A nanobody against an IS3 family transposase, followed one change at a time

Near the start of this target there is a leucine with an arginine on either side of it in the sequence. It sits on a helix, a greasy side chain in a crowd of charged ones, and a binder that wants to cover it must also live with its neighbors. The target was an IS3 family transposase from Corynebacterium, possibly only one domain of it. The binder was a nanobody, a single antibody domain that reaches its target mostly through three loops, CDR1, CDR2 and CDR3. Every structure and every outcome described here was computed; nothing was measured at the bench.

Target sequence: MDTANPKPEDLNARRLRDGVLVERISAVHQANYGVYGVRKMWHALHHEGIDIGREHTARLMRLAGVPGKK

Starting nanobody: QVQLVESGGGLVQAGGSLRLSCAASGRTSSIFLVGWFRQAPGKEREIVGAIRWKTGKPYYADSVRGRVTISRDYAQNTVYLQMNSLKPEDTAVYYCAAMEKLDASKRRFIDSFAYWGQGTQVTVSS

Predicted starting complex, target first:
């Protein structure tokens, strides 16, 4: 019955997770001379143990202020 | 196969400080993040902060920013939570937890933390 009514996620936890992801995206982008697009970023994050989707990656790249339209 | 043991909890007066420790053992090289969580009576377990195991980069929840410091002693496989300016509302059981992978198939960030310690009680008296 109530599997579809999860408690609201703790906003602090969501913000902290996004901070980790944004920091990693920025570091990978910088280490690769700013040439990574979304697809390469997505692969790089998976390689280091960050399992997120391509659209989520694109959104986080925009949040981090790095190019993500490719 | 990571084991975590918290220590350092106790009774402290408001305005005081306390340092908690989280000793990790087992396959510690597989850890991506170690997190500190707390659970006050009648409340949900909430994140306090986390630290990137391999780099030592800390991250803090907004609710405690400026009052806590998370650090790592890599040689001792230990993570610390330094808490300052303690308030009665900081009273809780404090847990350390570890994740090997940040998995977006998990609905909540807390669900990525696969290994948990047994907790240490912190009581802040007014």
């Amino acid at each position: 019955m109530d599997t579809a009514n999860p408690k609201p996620e703790d906003l602090n936890a969501r913000r902290l997770r996004d901070g980790v992801l944004v920091e990693r995206i920025s570091a990978v982008h910088q280490a690769n001379y700013g040439v990574y697009g979304v697809r390469k970023m997505w692969h790089a994050l998976h390689h280091e143990g960050i399992d997120i989707g391509r659209e989520h990656t694109a959104r986080l790249m925009r949040l981090a202020g790095v190019p993500g339209k490719k | 196969q990571v084991q975590l043991v918290e220590s350092g909890g106790g009774l402290v007066q408001a305005g005081g400080s306390l340092r908690l420790s989280c000793a990790a053992s087992g396959r510690t090289s597989s850890i991506f993040l170690v997190g500190w969580f707390r659970q006050a009576p009648g409340k949900e377990r909430e994140i306090v902060g986390a630290i990137r195991w391999k780099t030592g980069k800390p991250y803090y929840a907004d609710s405690v920013r400026g009052r806590v410091t998370i650090s790592r002693d890599y040689a001792q496989n230990t993570v610390y939570l330094q808490m300052n300016s303690l308030k009665p509302e900081d009273t809780a059981v404090y847990y350390c937890a570890a994740m090997e992978k940040l998995d977006a198939s998990k609905r909540r960030f807390i669900d990525s933390f696969a290994y948990w310690g047994q907790g240490t009680q912190v009581t802040v008296s007014s």

Residues were counted straight along each chain, not by an antibody numbering scheme. That leucine is L16. Around it the site offered the target's A13, R17, G19, V20 and E23 on helices, and a loop running from G49 to I52. In the starting model, three binder residues met at L16: I47 from the framework, Y59 from CDR2 and F109 from CDR3. Further along CDR3, L102 and A104 paired backbone to backbone with the target's loop. At the edges, the binder's E44 formed a salt bridge with the target's K7, and its D62 formed one with R15. This was the first working design.

Trial 1 made two changes, F32W in CDR1 and D103N in CDR3. F32 had rested against the target's I50, while D103 had only grazed D51. The modelled interface stayed about level, so the working design was kept. W32 reached V20 and R24 as well as I50, and N103 still only grazed D51. Elsewhere, the binder's R52 lost its salt bridge with E48 and K101 lost its contact with D51. Those losses may have offset what the larger ring gained.

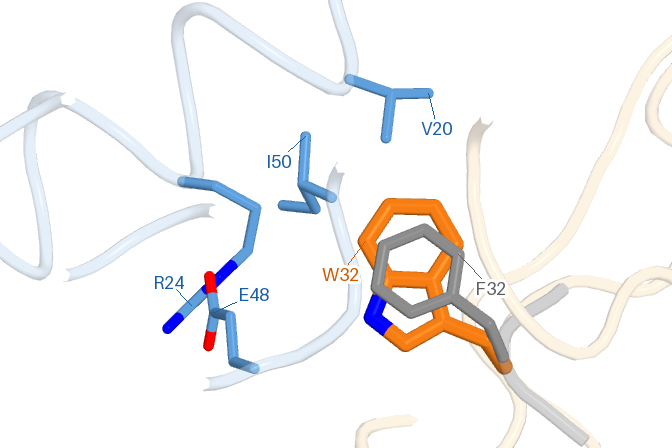
Close-up of F32W, with the old side chain in gray, the new one in orange and the target's V20, R24, E48 and I50 in blue. Each close-up shows one of several predicted models, with close polar atoms joined by dashes; a bond that most other predictions lack is treated as absent in the text.

Trial 2 was a single change, F109W. F109 sat in CDR3 with its ring against the target's A13, L16 and R17, and its backbone hydrogen-bonded to E9. With tryptophan there, the modelled interface deteriorated, and the working design stood. The model could not settle on a reliable placement, so there were no new contacts to read. One plausible reason is size: the bulkier double ring may not have fitted where phenylalanine did.

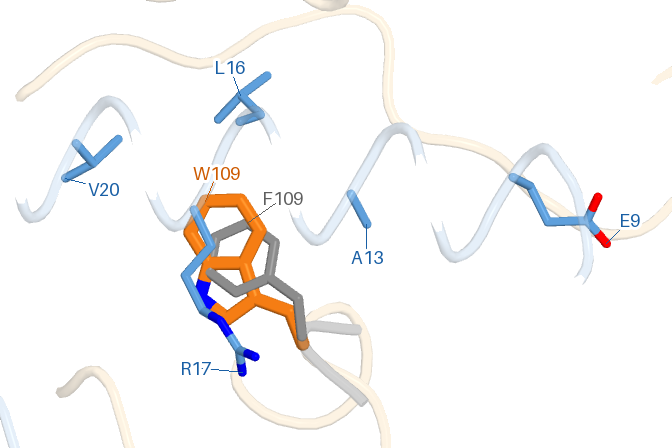
Close-up of F109W with the target's E9, A13, L16, R17 and V20.

Trial 3 paired L102N with F109S, both in CDR3. L102 had covered the target's R17 and L21 while its backbone bonded to G49 and D51; F109 had its contacts with A13, L16 and R17. The modelled interface deteriorated sharply, and neither change was kept. No dependable arrangement emerged for either new residue. Two greasy side chains had given way to small polar ones, which probably covered the target's nonpolar surface less well, though the pair cannot say which loss mattered more.

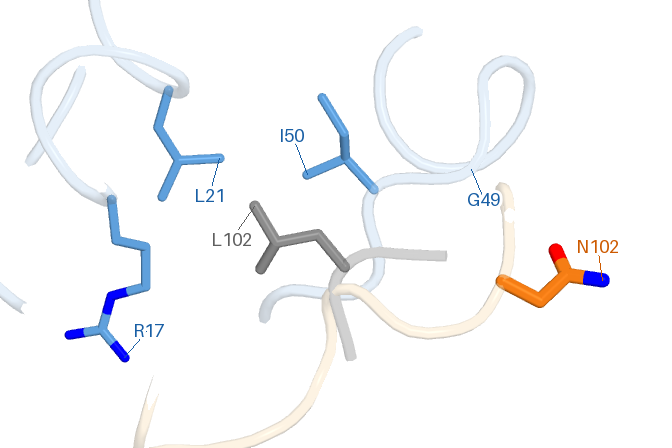
Close-up of L102N, laid onto the earlier design's pose, with the target's R17, L21, G49 and I50.

Trial 4 combined Y59N in CDR2 with F109A. Y59 had lain against the target's L16, G19 and V20 and hydrogen-bonded to E23, so both changes fell on residues that met at L16. Again the modelled interface deteriorated by a large margin, and the working design was unchanged. The predicted position of the variant was too uncertain to give contacts. Both aromatic rings were gone, and the likeliest reading is that too little was left to cover L16.

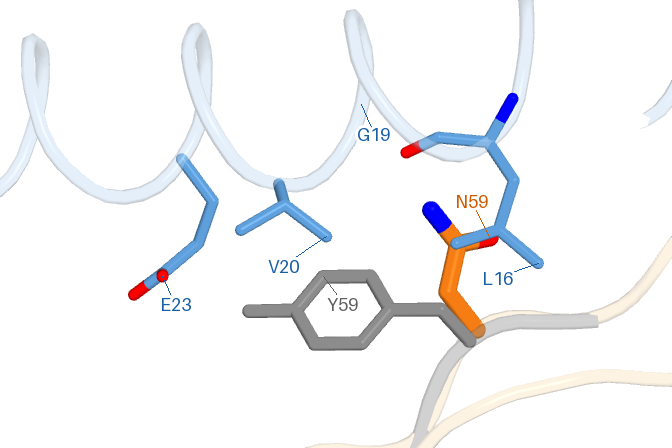
Close-up of Y59N, laid onto the earlier design's pose, with the target's L16, G19, V20 and E23.

Trial 5 brought R107S together with F109Y. The side chain of R107 had hydrogen-bonded to the backbone of the target's K7, and F109 was the same phenylalanine as before. A large deterioration of the modelled interface followed, and both changes were dropped. With no trustworthy pose, the share of each is unknown. Tyrosine differs from phenylalanine only by a hydroxyl, so that polar group may have been unwelcome in a greasy spot, but the loss of the arginine could also have contributed.

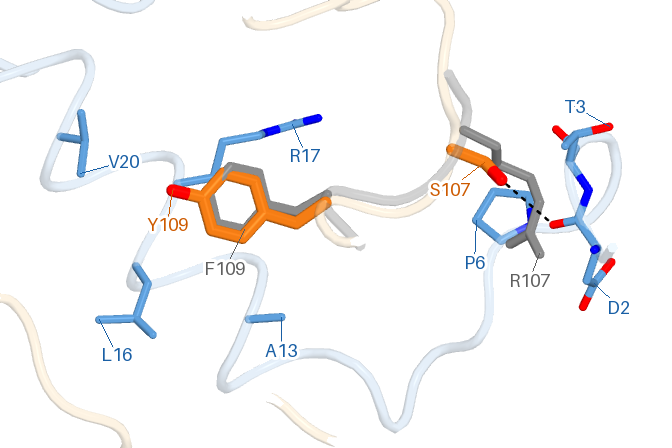
Close-up of F109Y and R107S with the target's D2, T3, P6, A13, L16, R17 and V20.

Trial 6 kept both CDR3 positions greasy, with L102M and F109V. L102 had covered R17 and L21 on the target, and F109 had covered A13, L16 and R17. The modelled interface deteriorated, though less than in the trial before, and the working design remained. The new side chains could not be placed with confidence. Valine is much smaller than phenylalanine and has no ring, which may explain part of the loss; the methionine's part could not be separated.

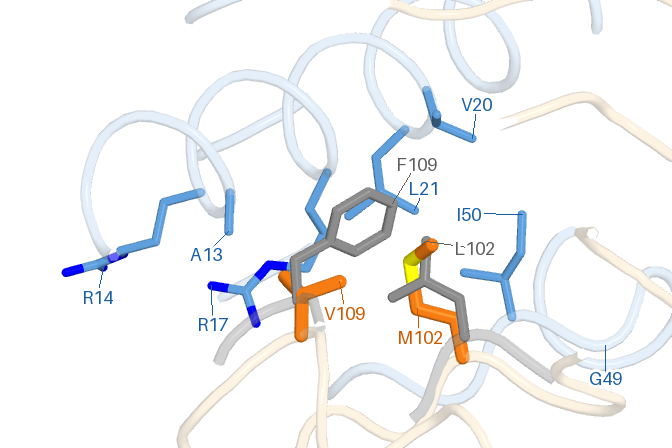
Close-up of L102M and F109V with the target's A13, R14, R17, V20, L21, G49 and I50.

Trial 7 tried L102I and F109L at the same two positions, facing the same target residues. These were gentle swaps, one greasy side chain for another. Even so, the modelled interface deteriorated, and neither was carried forward. The model was again unsure where the variant sat. Leucine is greasy but not flat or aromatic, so the ring at 109 may have been what was missed, although I102 could have played a part.

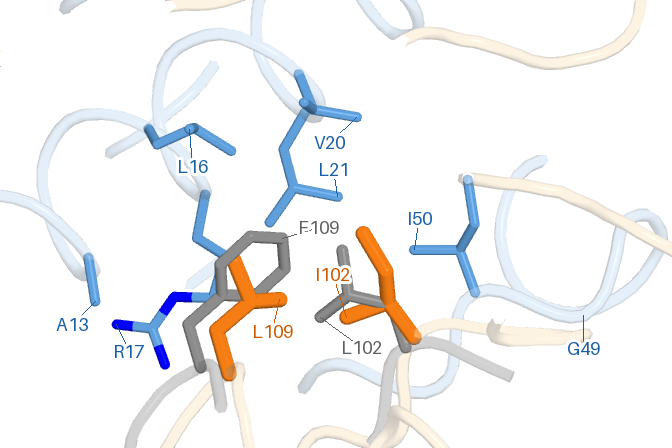
Close-up of L102I and F109L with the target's A13, L16, R17, V20, L21, G49 and I50.

Trial 8 moved to Y59F, made alongside R108Y in CDR3. Y59 had its contacts with L16, G19 and V20 and its hydrogen bond to E23, while R108 had lain against E9 of the target. The modelled interface neither gained nor lost noticeably, and the working design stayed. F59 kept all three nonpolar contacts and also touched E23, but without a hydroxyl it could not make the hydrogen bond. Y108 touched K7 and E9, and its side chain bonded to K7's backbone. The binder's R52 traded its salt bridge with E48 for one with E23, while F32 lost I50 and K101 lost D51. The retained ring at 59 probably helped to hold things level.

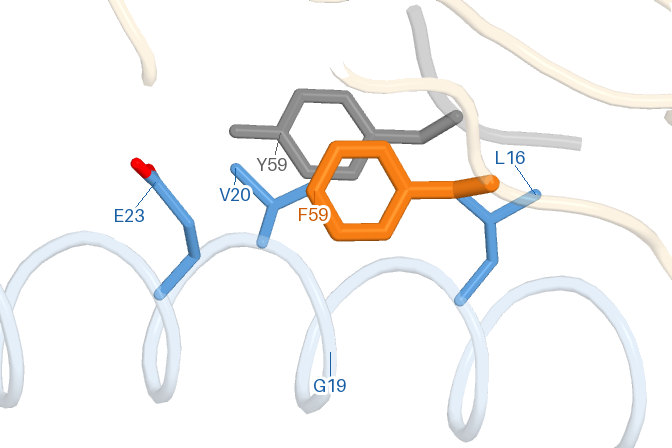
Close-up of Y59F with the target's L16, G19, V20 and E23.

Trial 9 put Y59I together with F109V. The two original rings had shared L16, with Y59 also bonded to E23. The modelled interface deteriorated heavily, and the working design was left as it was. No firm pose came back for either residue. Both replacements were greasy, so greasiness alone was apparently not enough; the loss of ring surface is a reasonable suspect, with the two changes still entangled.

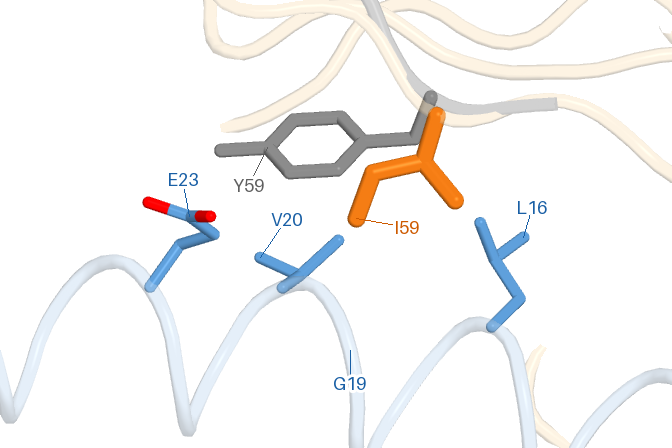
Close-up of Y59I with the target's L16, G19, V20 and E23.

Trial 10 took R108Y by itself. In the working design R108 leaned on the target's E9. Here too the modelled interface came out about even, and arginine was retained. Y108 made only slight contact with K7 and E9. Position 108 seemed to lie at the edge of the interface, where an exchange of charge for an aromatic ring made little difference.

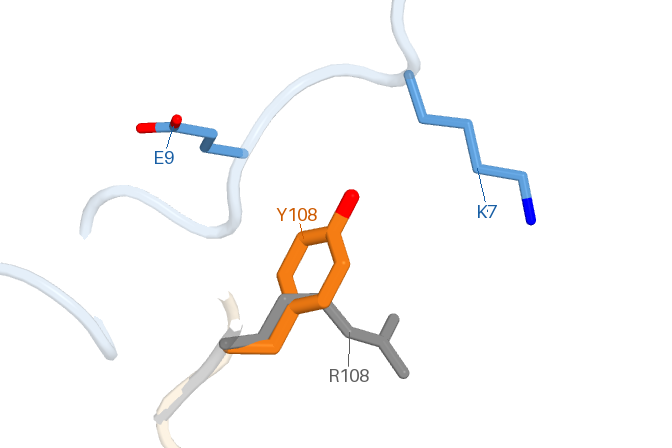
Close-up of R108Y with the target's K7 and E9.

Trial 11 combined L33A in CDR1 with Y59H. L33 had brushed lightly against V20 on the target, and Y59 had its usual contacts with L16, G19, V20 and E23. The modelled interface deteriorated, and both changes were set aside. The variant's placement was not reliable enough to interpret. Histidine has a ring, but a smaller and more polar one than tyrosine's, which may have suited L16 and V20 less well; the shortened side chain at 33 could also have mattered.

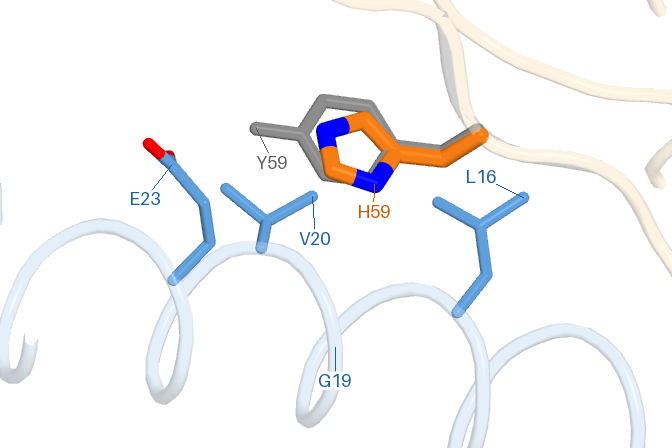
Close-up of Y59H, laid onto the earlier design's pose, with the target's L16, G19, V20 and E23.

Trial 12 was R52N alone, in CDR2. R52 had formed a salt bridge with the target's E48, but it also sat close to R24, another positive charge. This time the modelled interface improved, and N52 was carried forward into the working design. Asparagine made only light contact with R24, and the salt bridge was gone. The likely gain was relief: an uncharged side chain no longer repelled R24, and that seems to have outweighed the lost attraction to E48.

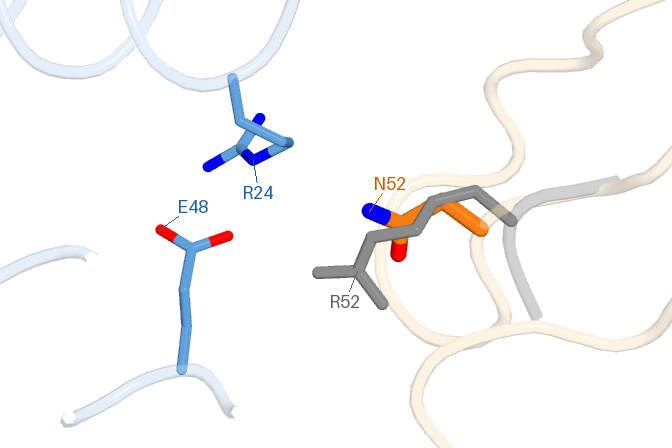
Close-up of R52N with the target's R24 and E48.

Trial 13 returned to 109 with F109N on its own. In the new working design, F109 lay against the target's L16 and R17. The modelled interface deteriorated, and phenylalanine stayed. N109 still touched R17 but no longer L16. Beyond that position, the binder's L33 lost V20, and its E44 came near E9, a negative charge like its own. A small polar side chain was probably a poor cover for L16.

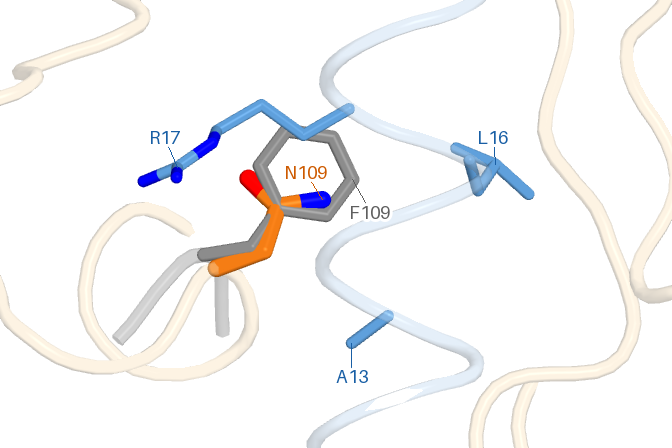
Close-up of F109N with the target's A13, L16 and R17.

Trial 14 made L33N and R108I together. L33 now had a proper contact with the target's V20, whereas R108 had no steady contact. The modelled interface deteriorated severely, and neither change was adopted. There was no dependable pose to examine. Placing a polar asparagine where leucine had faced V20 is one likely cause, but the isoleucine cannot be cleared.

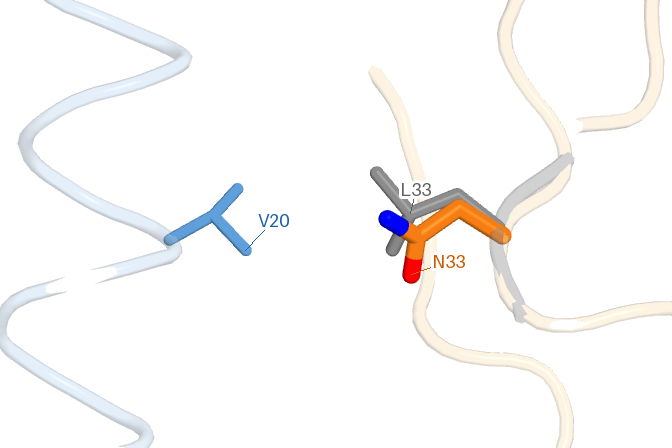
Close-up of L33N, laid onto the earlier design's pose, with the target's V20.

Trial 15 joined F32I in CDR1 to K101R in CDR3. F32 had touched the target's V20 and I50, and K101 had lain against G49 and D51. The modelled interface improved, and both changes entered the working design. I32 now met G49. The side chain of R101 hydrogen-bonded to the backbone of H46, and R101 formed a salt bridge with D51 while keeping its contact with G49. L102 gained I50, while L33 lost V20. The new bonds from R101 offer a plausible reason, though the two changes were never separated.

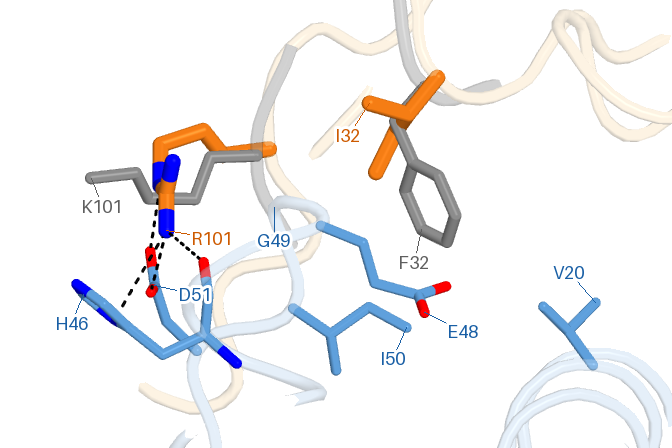
Close-up of K101R and F32I with the target's V20, H46, E48, G49, I50 and D51.

Trial 16 was Y59D alone. Y59 touched L16, G19, V20 and E23 on the target and hydrogen-bonded to E23. The modelled interface deteriorated drastically, and tyrosine was kept. D59 did find a salt bridge with R15 and still touched L16, but G19, V20 and E23 were lost. Elsewhere, I32 lost G49 and K57 lost E23, while L33 regained V20 and the backbone of D62 bonded to N12. One new salt bridge evidently did not make up for the missing aromatic surface.

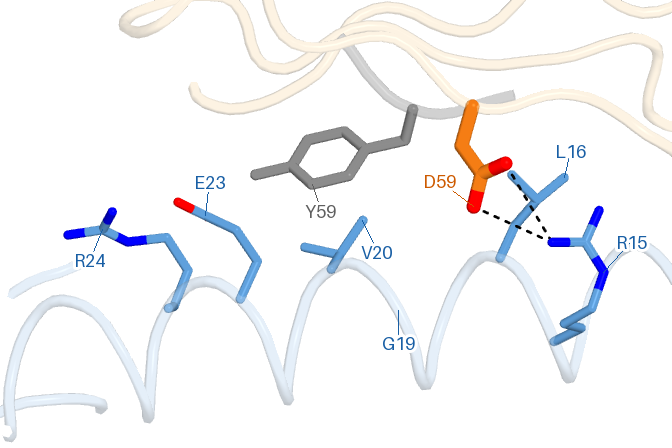
Close-up of Y59D with the target's R15, L16, G19, V20, E23 and R24.

Trial 17 made T55W in CDR2 and A104V in CDR3. T55 had only skimmed R24 of the target; A104 touched I52, and its backbone paired with that of D51. The modelled interface improved, and W55 and V104 joined the working design. Yet W55 still only skimmed R24, and V104 repeated the contacts of A104. Around them, the binder's E44 moved against E9, Y59 lost G19, L102 lost L21, and the side chain of R107 lost its bond to K7. These contacts do not explain the gain.

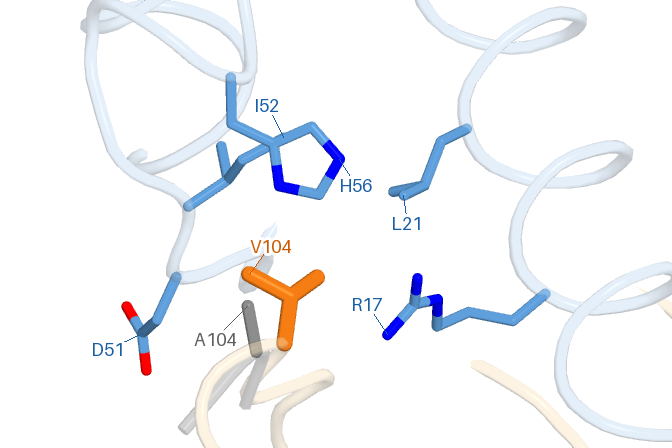
Close-up of A104V with the target's R17, L21, D51, I52 and H56.

Trial 18 set Y59V beside F109Y. Y59 by now touched L16, V20 and E23 and kept its hydrogen bond to E23, while F109 lay against A13 and R17. The modelled interface deteriorated greatly, and the working design held. V59 touched L16, G19 and V20 but lost E23 altogether, hydrogen bond included. Y109 touched A13, L16 and R17, one more than F109 had. I32 lost G49, E44 lost E9 and R108 lost D10, while L33, W55 and L102 picked up V20, A27 and L21. Valine's lack of a ring and a hydroxyl is the likelier weakness, but the added hydroxyl at 109 may have hurt too.

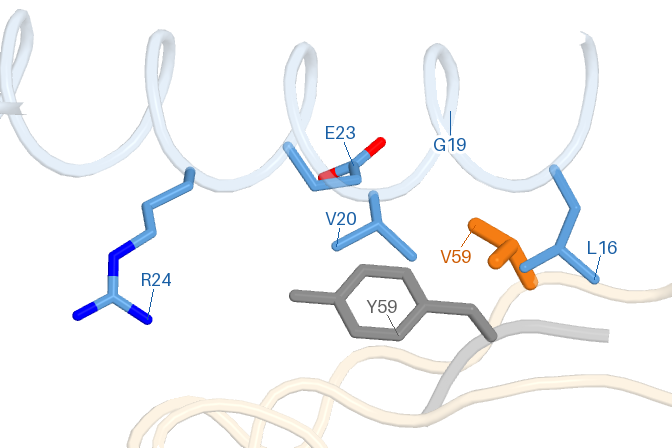
Close-up of Y59V with the target's L16, G19, V20, E23 and R24.

That was the end of the series. The best design was the one from trial 17, carrying F32I, R52N, T55W, K101R and A104V, and its modelled interface was much improved over the starting one.

Final nanobody: QVQLVESGGGLVQAGGSLRLSCAASGRTSSIILVGWFRQAPGKEREIVGAINWKWGKPYYADSVRGRVTISRDYAQNTVYLQMNSLKPEDTAVYYCAAMERLDVSKRRFIDSFAYWGQGTQVTVSS

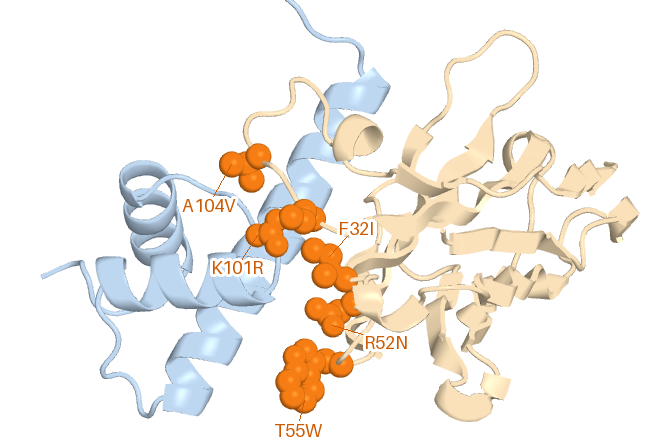
The whole final complex, with the target in pale blue, the binder in pale orange and the side chains that differ from the start as orange spheres.

What, then, did this target want from a binder? The predictions favored a flat, greasy center over L16 and its neighbors. At 109 they favored phenylalanine. Tryptophan and asparagine each failed there alone, and every other replacement failed in company with a second change. At 59 they favored a tyrosine-like ring: aspartate was badly predicted by itself, and asparagine, isoleucine, histidine and valine did poorly in pairs. Phenylalanine, paired with R108Y, held level, so the ring probably counted for more than the hydrogen bond to E23.

Along the target's loop, they favored a CDR3 whose backbone paired with G49 and D51, with arginine at 101 facing D51. Arginine's benefit came together with isoleucine at 32, so the credit stays shared, as it does for W55 and V104. Leucine at 102 was the sensible choice to keep, but it was only ever changed along with F109, so its own weight is unknown. The same caution applies to L33 and R107, and the final model did without R107's bond to K7.

As for charge, the clearest lesson was to keep positive side chains away from R24: the change from arginine to asparagine at 52 helped alone. Opposite charges were better placed at the rim, where the final model kept E44 with K7 and D62 with R15, though neither was tested by a change. Position 108 looked tolerant, at least of tyrosine. Above all, the predictions favored leaving the aromatic center intact, and avoiding small, polar or acidic side chains there, while refining the edges around it.